Q: The target is a MarR family transcriptional regulator from Streptosporangium: MNEEYSVRAWREVLAKHATTACALERELSDRHRLGMSEFEVLERMVEGGRGKYRVQEIADAVHLSQSACSRLIARLEKAGLVTRRICEDDRRGIFVGVTEDGRERHATALPTHRAVIGEIFGSPDGEGDREGPSGSGKAREYDGHDTDACSRLPAPTALRASS

The starting design is an 82-residue minibinder: SKEEIEKRIKQLEEWLKALDALIEVFKEEIEATEEEIEESESEEEKAELKKRREKYEYERRFSFLLRDYLAKELEELKKKLQ

Here is the predicted structure of the unmutated complex.
Amino acid sequence: MNEEYSVRAWREVLAKHATTACALERELSDRHRLGMSEFEVLERMVEGGRGKYRVQEIADAVHLSQSACSRLIARLEKAGLVTRRICEDDRRGIFVGVTEDGRERHATALPTHRAVIGEIFGSPDGEGDREGPSGSGKAREYDGHDTDACSRLPAPTALRASS
Amino acid sequence: SKEEIEKRIKQLEEWLKALDALIEVFKEEIEATEEEIEESESEEEKAELKKRREKYEYERRFSFLLRDYLAKELEELKKKLQ
Repeated sequence: MNEEYSVRAWREVLAKHATTACALERELSDRHRLGMSEFEVLERMVEGGRGKYRVQEIADAVHLSQSACSRLIARLEKAGLVTRRICEDDRRGIFVGVTEDGRERHATALPTHRAVIGEIFGSPDGEGDREGPSGSGKAREYDGHDTDACSRLPAPTALRASS
Repeated sequence: SKEEIEKRIKQLEEWLKALDALIEVFKEEIEATEEEIEESESEEEKAELKKRREKYEYERRFSFLLRDYLAKELEELKKKLQ
């Protein structure tokens, strides 16, 4: 009957999908000078608990091609948030590690990231899912404030770092 | 409460199934757009179609990221019921 999902769930996800992408890019950029993909890379590295990662491991974790991830890593390195280590005697080549600045940037951005998702999809703690803001978050087509930028940011700006 | 957790689990399960469907929808839209690019006779039309493809690619990747995030919450809630 409803084999996999309801029309209601579909409509909810579709609406929340666009709102969340826009809000995450805006809030992380405005408050923490991070793109959404940059935050995801930092979080995967911090959560993994290892001192270094191959680029392909990071790319897989954040659903990027290796080349797009490599360009994202270069941007993070320029910002001082990760370092590339070329292990001269290591046949594996280039490894990436998070810096202390990267750990701090992730730690300070984490509550912002969780707040955006919790507001839109509900909180794991159970209180934040009280229907959220009573529908007031839907009418953002005015102002032109970053709404246009959010809707036109190629999701793969970090994925398509060539642009 | 246990009832609130069970309700949240059901909601997350439905949302995750819808996200999986959305990922497939975006894949189909990307493929269709690629066919239109191949058939296009205009460089201006090709440029517009390539922008559309990039938008669908972004939306599909974001769907994967959301799925990962919601799936993590679902797994944690199921542990709480055990």

How does it sit?

A: Every structure and binding outcome here is computed, with no measured affinity behind it. The binder's first helix lays W15, A18 and L22 against a patch around target W10 and V13. Its second helix sets F62 among target H17, T20, A21, L24 and M36, with polar contacts alongside.

Q: Binder Y58, also on the second helix, touches target M36, and F62 fills that neighboring site. How would affinity compare with Y58->W + F62->V?

A: Lower, by prediction. W58 adds target A21 and A149, but V62 loses T20 and L24. Valine may be too short, though neither mutation is isolated.

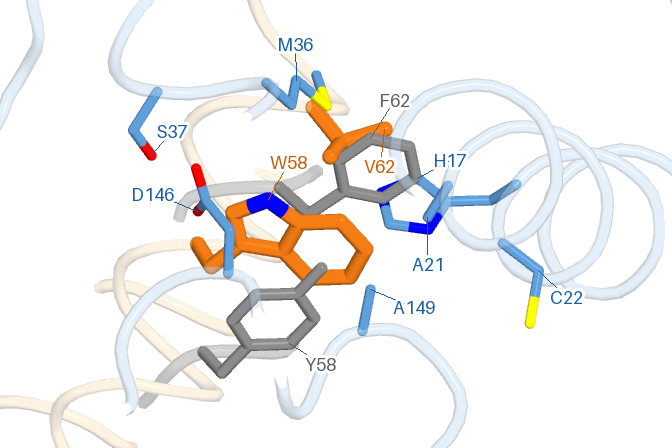
Y58->W + F62->V near target H17, A21 and M36, with old side chains gray, new ones orange and target residues blue. Only one of the repeated predictions is pictured each time, with dashes for its possible hydrogen bonds; the text follows the consensus of the predictions, so the two can differ.

Q: On the second helix, E54 has no steady partner, while Y58 meets target M36. Does E54->R + Y58->S weaken binding?

A: No, predicted binding is about unchanged, and the start remains the working design. Neither new residue makes a lasting contact, suggesting the tyrosine contributes little.

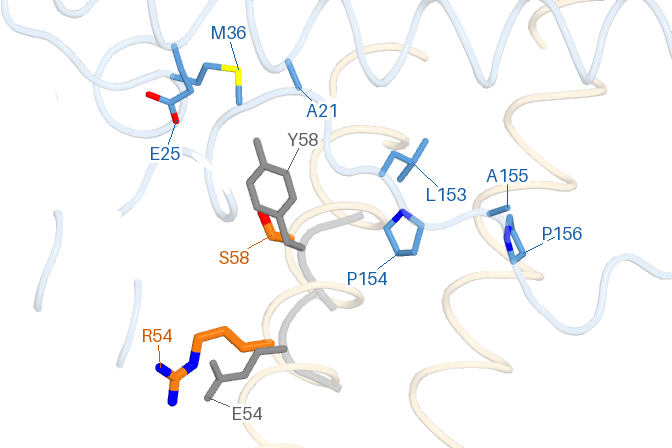
E54->R + Y58->S near target E25, M36 and L153.

Q: First-helix E14 hydrogen-bonds to target S6, and E54 is unpaired. E14->A + E54->R: keep or toss?

A: Keep; predicted binding improves, making this the working design. A14 rests on target Y5, R54 reaches target H145, and binder K55 gains a bond to the target backbone. Either mutation could be responsible.

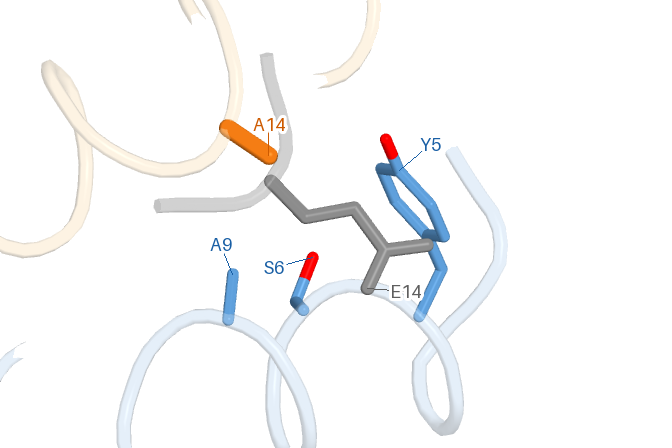
E14->A beside target Y5, S6 and A9.

Q: First-helix R8 bonds to target F121's backbone; second-helix D68 pairs with target R44 and H63. Is the interaction likely to be reinforced by R8->K + D68->F?

A: No, it is predicted to stay much as is, so neither is kept. K8 loses its bond and F68 leans on R44. New hydrogen bonds from binder Y69 to target E40 and E43 may compensate.

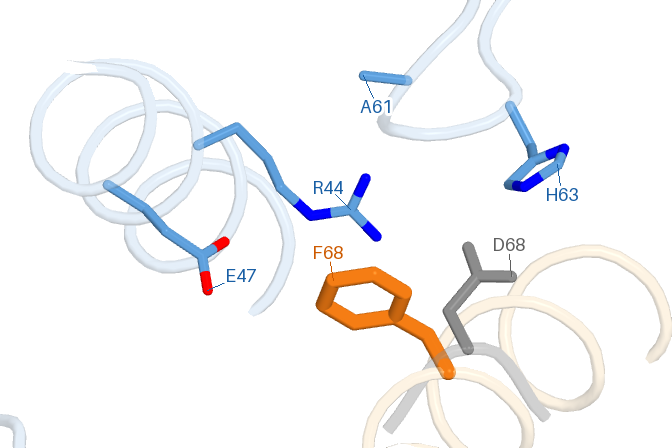
D68->F near target R44, E47 and H63.

Q: Binder K55 bonds to the backbone of target D148, A149 and S151 and touches L153. Imagine only K55->I changes. How does affinity compare?

A: It is predicted to fall. Isoleucine lies against target R152 and L153, but has no amine to bond with that backbone, which probably explains the loss.

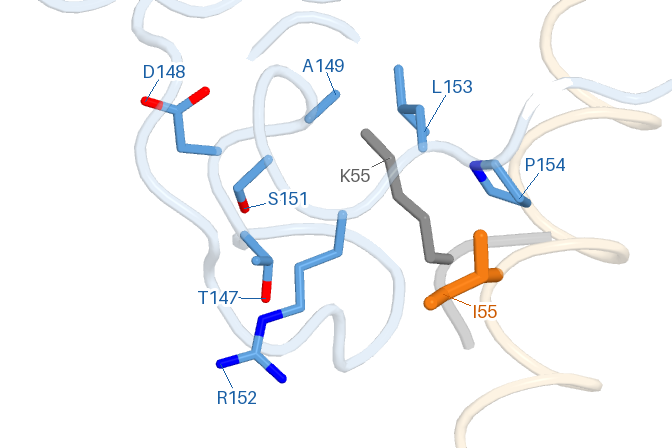
K55->I beside target D148, A149, S151 and L153.

Q: Second-helix L65 contacts target M36, E40, V62 and H63. Does L65->T make a weaker binder?

A: No, a stronger one by prediction, and it joins the working design. T65 hydrogen-bonds to E40, and binder R61 gains a salt bridge there. A hydroxyl plausibly suits that carboxylate better than leucine's hydrocarbon does.

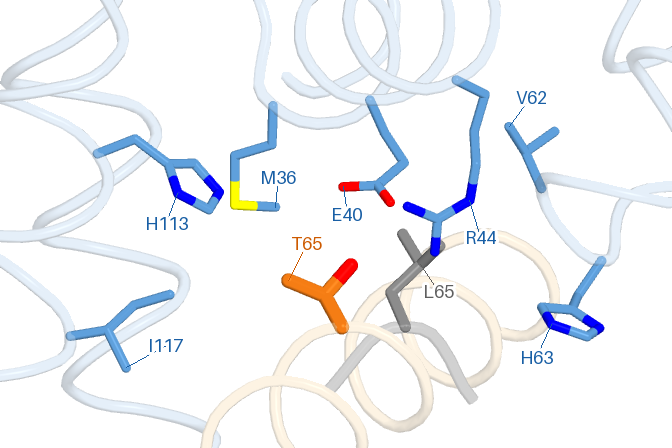
L65->T among target M36, E40, V62 and H63.

Q: Binder E57 bonds to target S65, F62 occupies the site around target A21, and F64 touches target H63. Keep or toss E57->L + F62->E + F64->R?

A: Toss; predicted binding is far worse, and the mutant cannot be placed reliably on the target. Burying a charge at 62 is a plausible cause, but the other mutations may contribute.

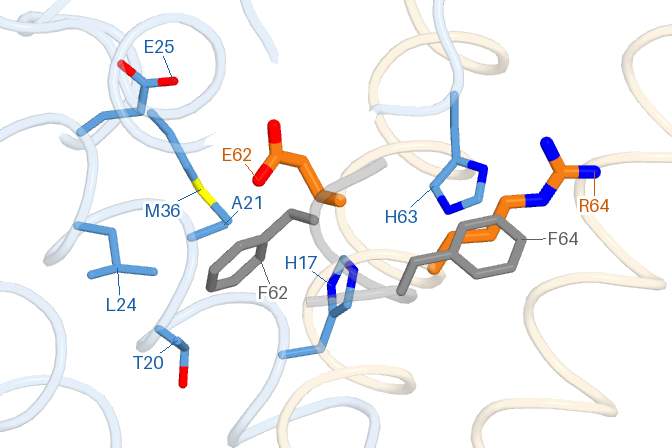
F62->E + F64->R with target H17, A21, M36 and H63.

Q: Binder E59, through its backbone, and S63 both hydrogen-bond to target H17. Would E59->L + S63->G reinforce the interaction?

A: No, it is predicted to undermine it. L59 retains the backbone bond and nestles against target H17 and L153, while G63 only grazes H17. Losing serine's bond, or glycine's poor fit in helices, may outweigh that packing.

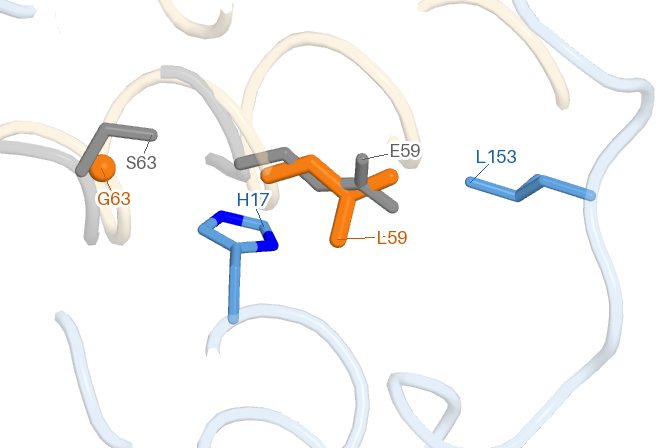
E59->L + S63->G beside target H17 and L153.

Q: Binder F62 also touches target H17, like E59 and S63. How would E59->L + F62->L + S63->G compare with the working design?

A: Predicted affinity is higher, and all three carry forward. L62 holds target H17, T20, A21 and M36, giving up L24. Only F62->L separates this from the previous mutant, so it earns the credit in this background. Leucine perhaps fits more comfortably than a rigid ring.

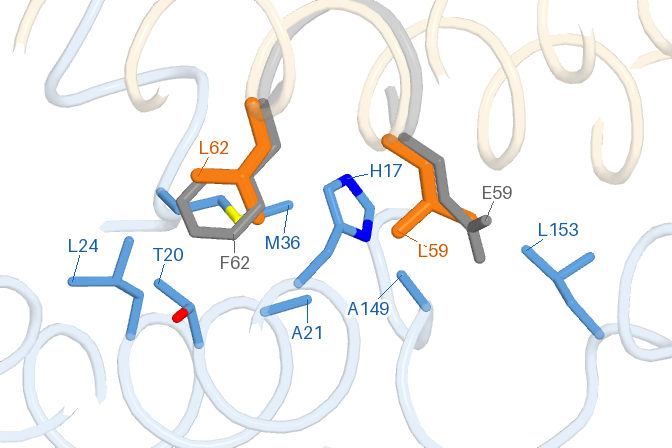
F62->L + E59->L among target H17, T20, M36 and L153.

Q: Binder E57 bonds to target S65, and Y58 now touches target S37, L64, L72 and T147. Does E57->G + Y58->S weaken binding?

A: No, modelled binding is about the same, and the working design stands. G57 just brushes target L64, and S58 skims target M36 and S37. The lost contacts appear dispensable.

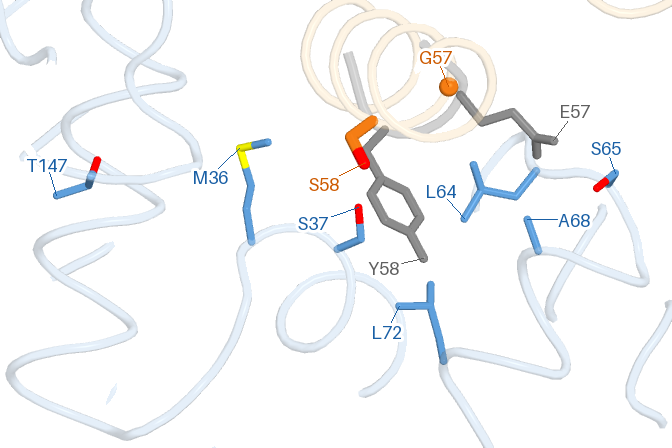
E57->G + Y58->S near target S37, L64 and S65.

Q: Binder L22 touches target W10, L14 and H17; R54 pairs with target D146 beside R71; L59 meets target H17 and L153. L22->I + R54->L + L59->I: keep or toss?

A: Either; predicted binding hardly moves, so the working design stays. The isoleucines preserve similar packing, and L54 meets target A68. Losing a salt bridge may be offset by relieving repulsion from R71.

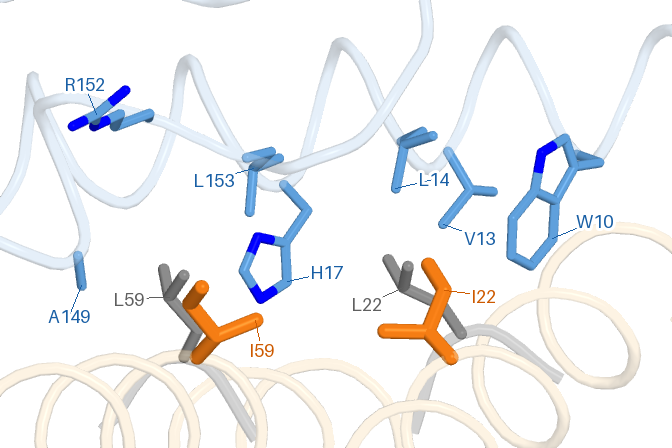
L22->I + L59->I near target W10, L14, H17 and L153.

Q: Binder L22 sits by target W10, E57 bonds to target S65, and L62 spans target H17, T20, A21 and M36. Is L22->M + E57->D + L62->T likely to reinforce binding?

A: No, the prediction is weaker binding. M22 keeps its partners and adds target V13, but D57 loses S65 and T62 retains only A21. Since an earlier mutant tolerates glycine at 57, the underfilled site at 62 is the likelier cause.

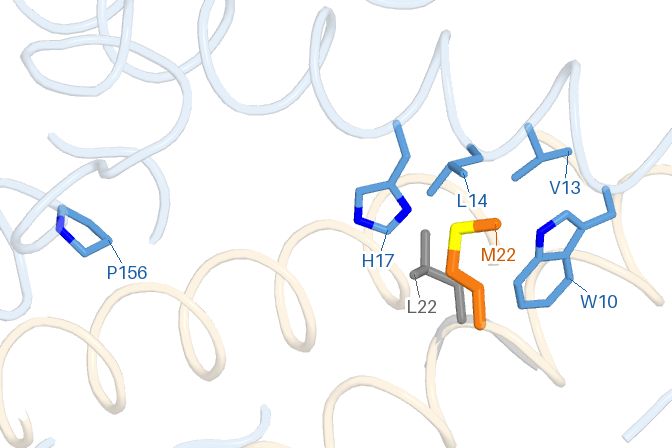
L22->M among target W10, V13, L14 and H17.

Q: The binder's own A21 touches target Y5, and Y58 lies against target S37 and L64. What happens to affinity with A21->L + Y58->S?

A: It is computed to be comparable, and neither is adopted. L21 reaches target W10, while S58 makes only glancing contacts. Extra bulk at 21 brings no evident benefit in this pairing.

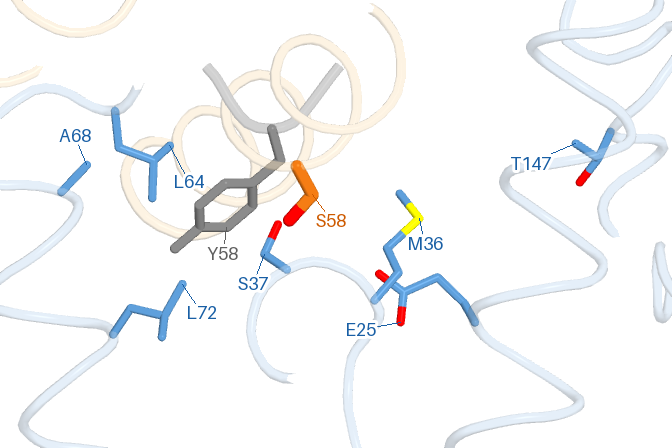
Y58->S near target E25, M36, S37 and L64.

Q: Binder E57 and Y58 contact target S65 and S37 respectively, while second-helix K79 has no steady partner. Does E57->G + Y58->S + K79->A make a weaker binder?

A: No, expected binding is level, leaving the working design in place. S58 hydrogen-bonds to S37, G57 grazes target L64, and A79 stays uninvolved, consistent with a position outside the interface.

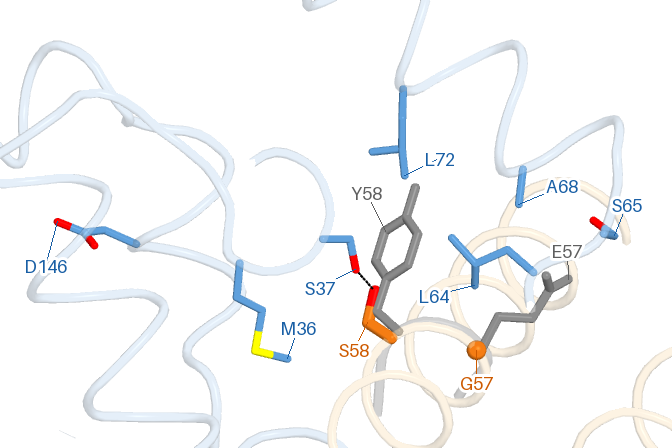
E57->G + Y58->S beside target S37, L64 and S65.

Q: Binder K55 rests on target D148 and L153, Y58 on target S37 and L64, and F64 on target H63. Keep or toss K55->R + Y58->F + F64->L?

A: Toss; predicted binding worsens. R55 makes only faint contact, F58 shifts to target A21 and M36, and L64 still meets H63. Losing lysine may be the problem, as with K55->I, although this mutant doesn't isolate it.

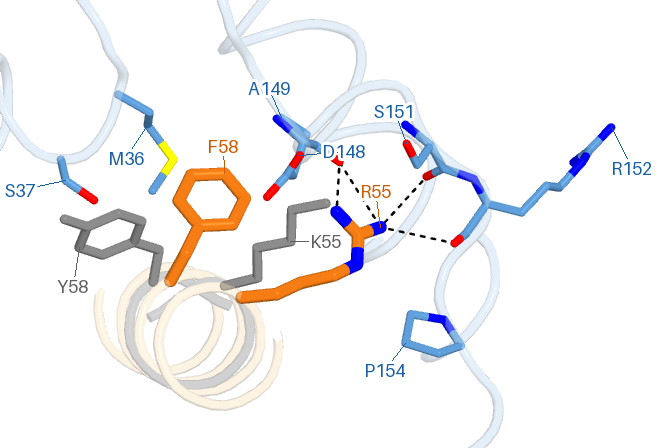
K55->R + Y58->F near target M36, S37, D148 and R152.

Q: Binder T65 bonds to target E40, and L70 lies against target F121. Is the interaction likely to be strengthened by T65->A + L70->W?

A: No, it is predicted to be severely undermined, with no dependable bound arrangement. Alanine removes the hydroxyl and tryptophan may crowd F121; either or both could be to blame.

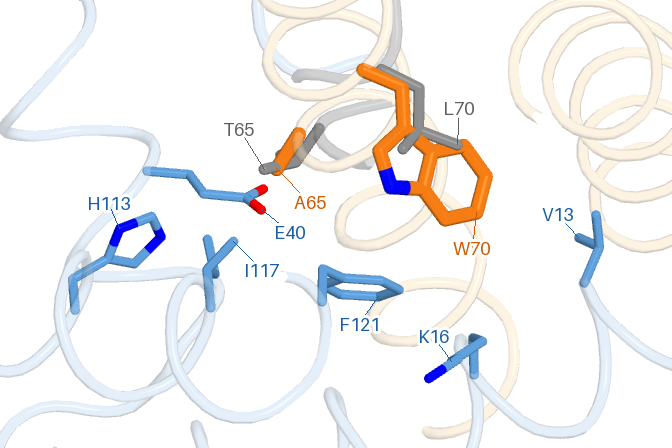
T65->A + L70->W with target E40, I117 and F121.

Q: Binder R8 bonds to the backbone of target F121 and G122, and L62 covers target H17, T20, A21 and M36. How would affinity compare after R8->K + L62->N?

A: It comes out lower in the prediction. K8 loses those bonds and N62 loses T20. R8->K also appears in a neutral mutant, so suspicion falls more on placing a polar amide in a largely nonpolar site.

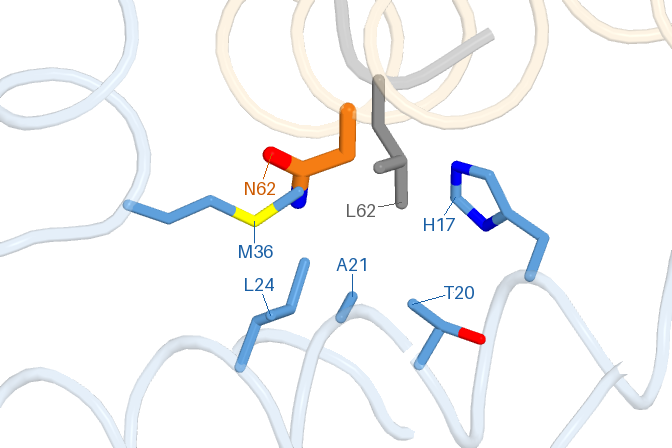
L62->N among target H17, T20, A21 and M36.

Q: Which design is best overall?

A: The one carrying E14->A + E54->R + E59->L + F62->L + S63->G + L65->T. It is predicted to bind far better than the start, with a confidently modelled interface: SKEEIEKRIKQLEAWLKALDALIEVFKEEIEATEEEIEESESEEEKAELKKRRRKYEYLRRLGFTLRDYLAKELEELKKKLQ

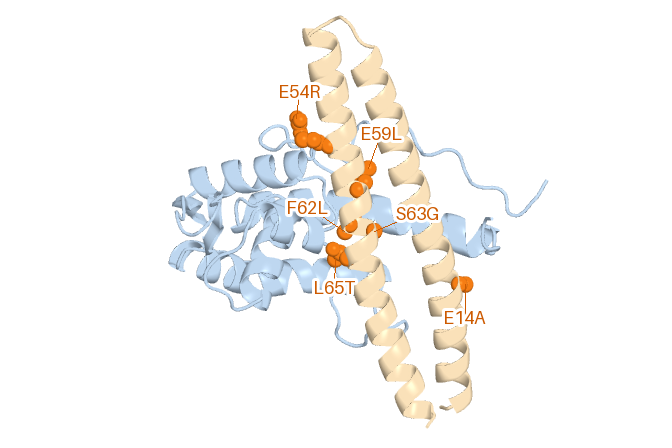
The final complex, with the target pale blue, the binder pale orange and side chains that differ from the start as orange spheres.

Q: What does this target want from a binder?

A: The predictions favor a nonpolar face edged with well-placed hydrogen bonds. Binder W15, A18, L19 and L22 cover the patch around target W10 and V13, while binder L66, Y69 and L70 cover target I117 and F121, though most of those positions are never varied.

The clearest preferences lie on the second helix: leucine at 62 against target H17, T20, A21 and M36, at least alongside binder L59 and G63; threonine at 65 for target E40; and lysine at 55 by target D148 and L153. Binder positions 57 and 58 tolerate small residues despite their contacts.

The predictions disfavor mutants with short, polar or charged residues at 62, those replacing K55, and alanine at 65 combined with tryptophan at 70. Most of those warnings come from combined mutations, so blame on any single residue remains an inference.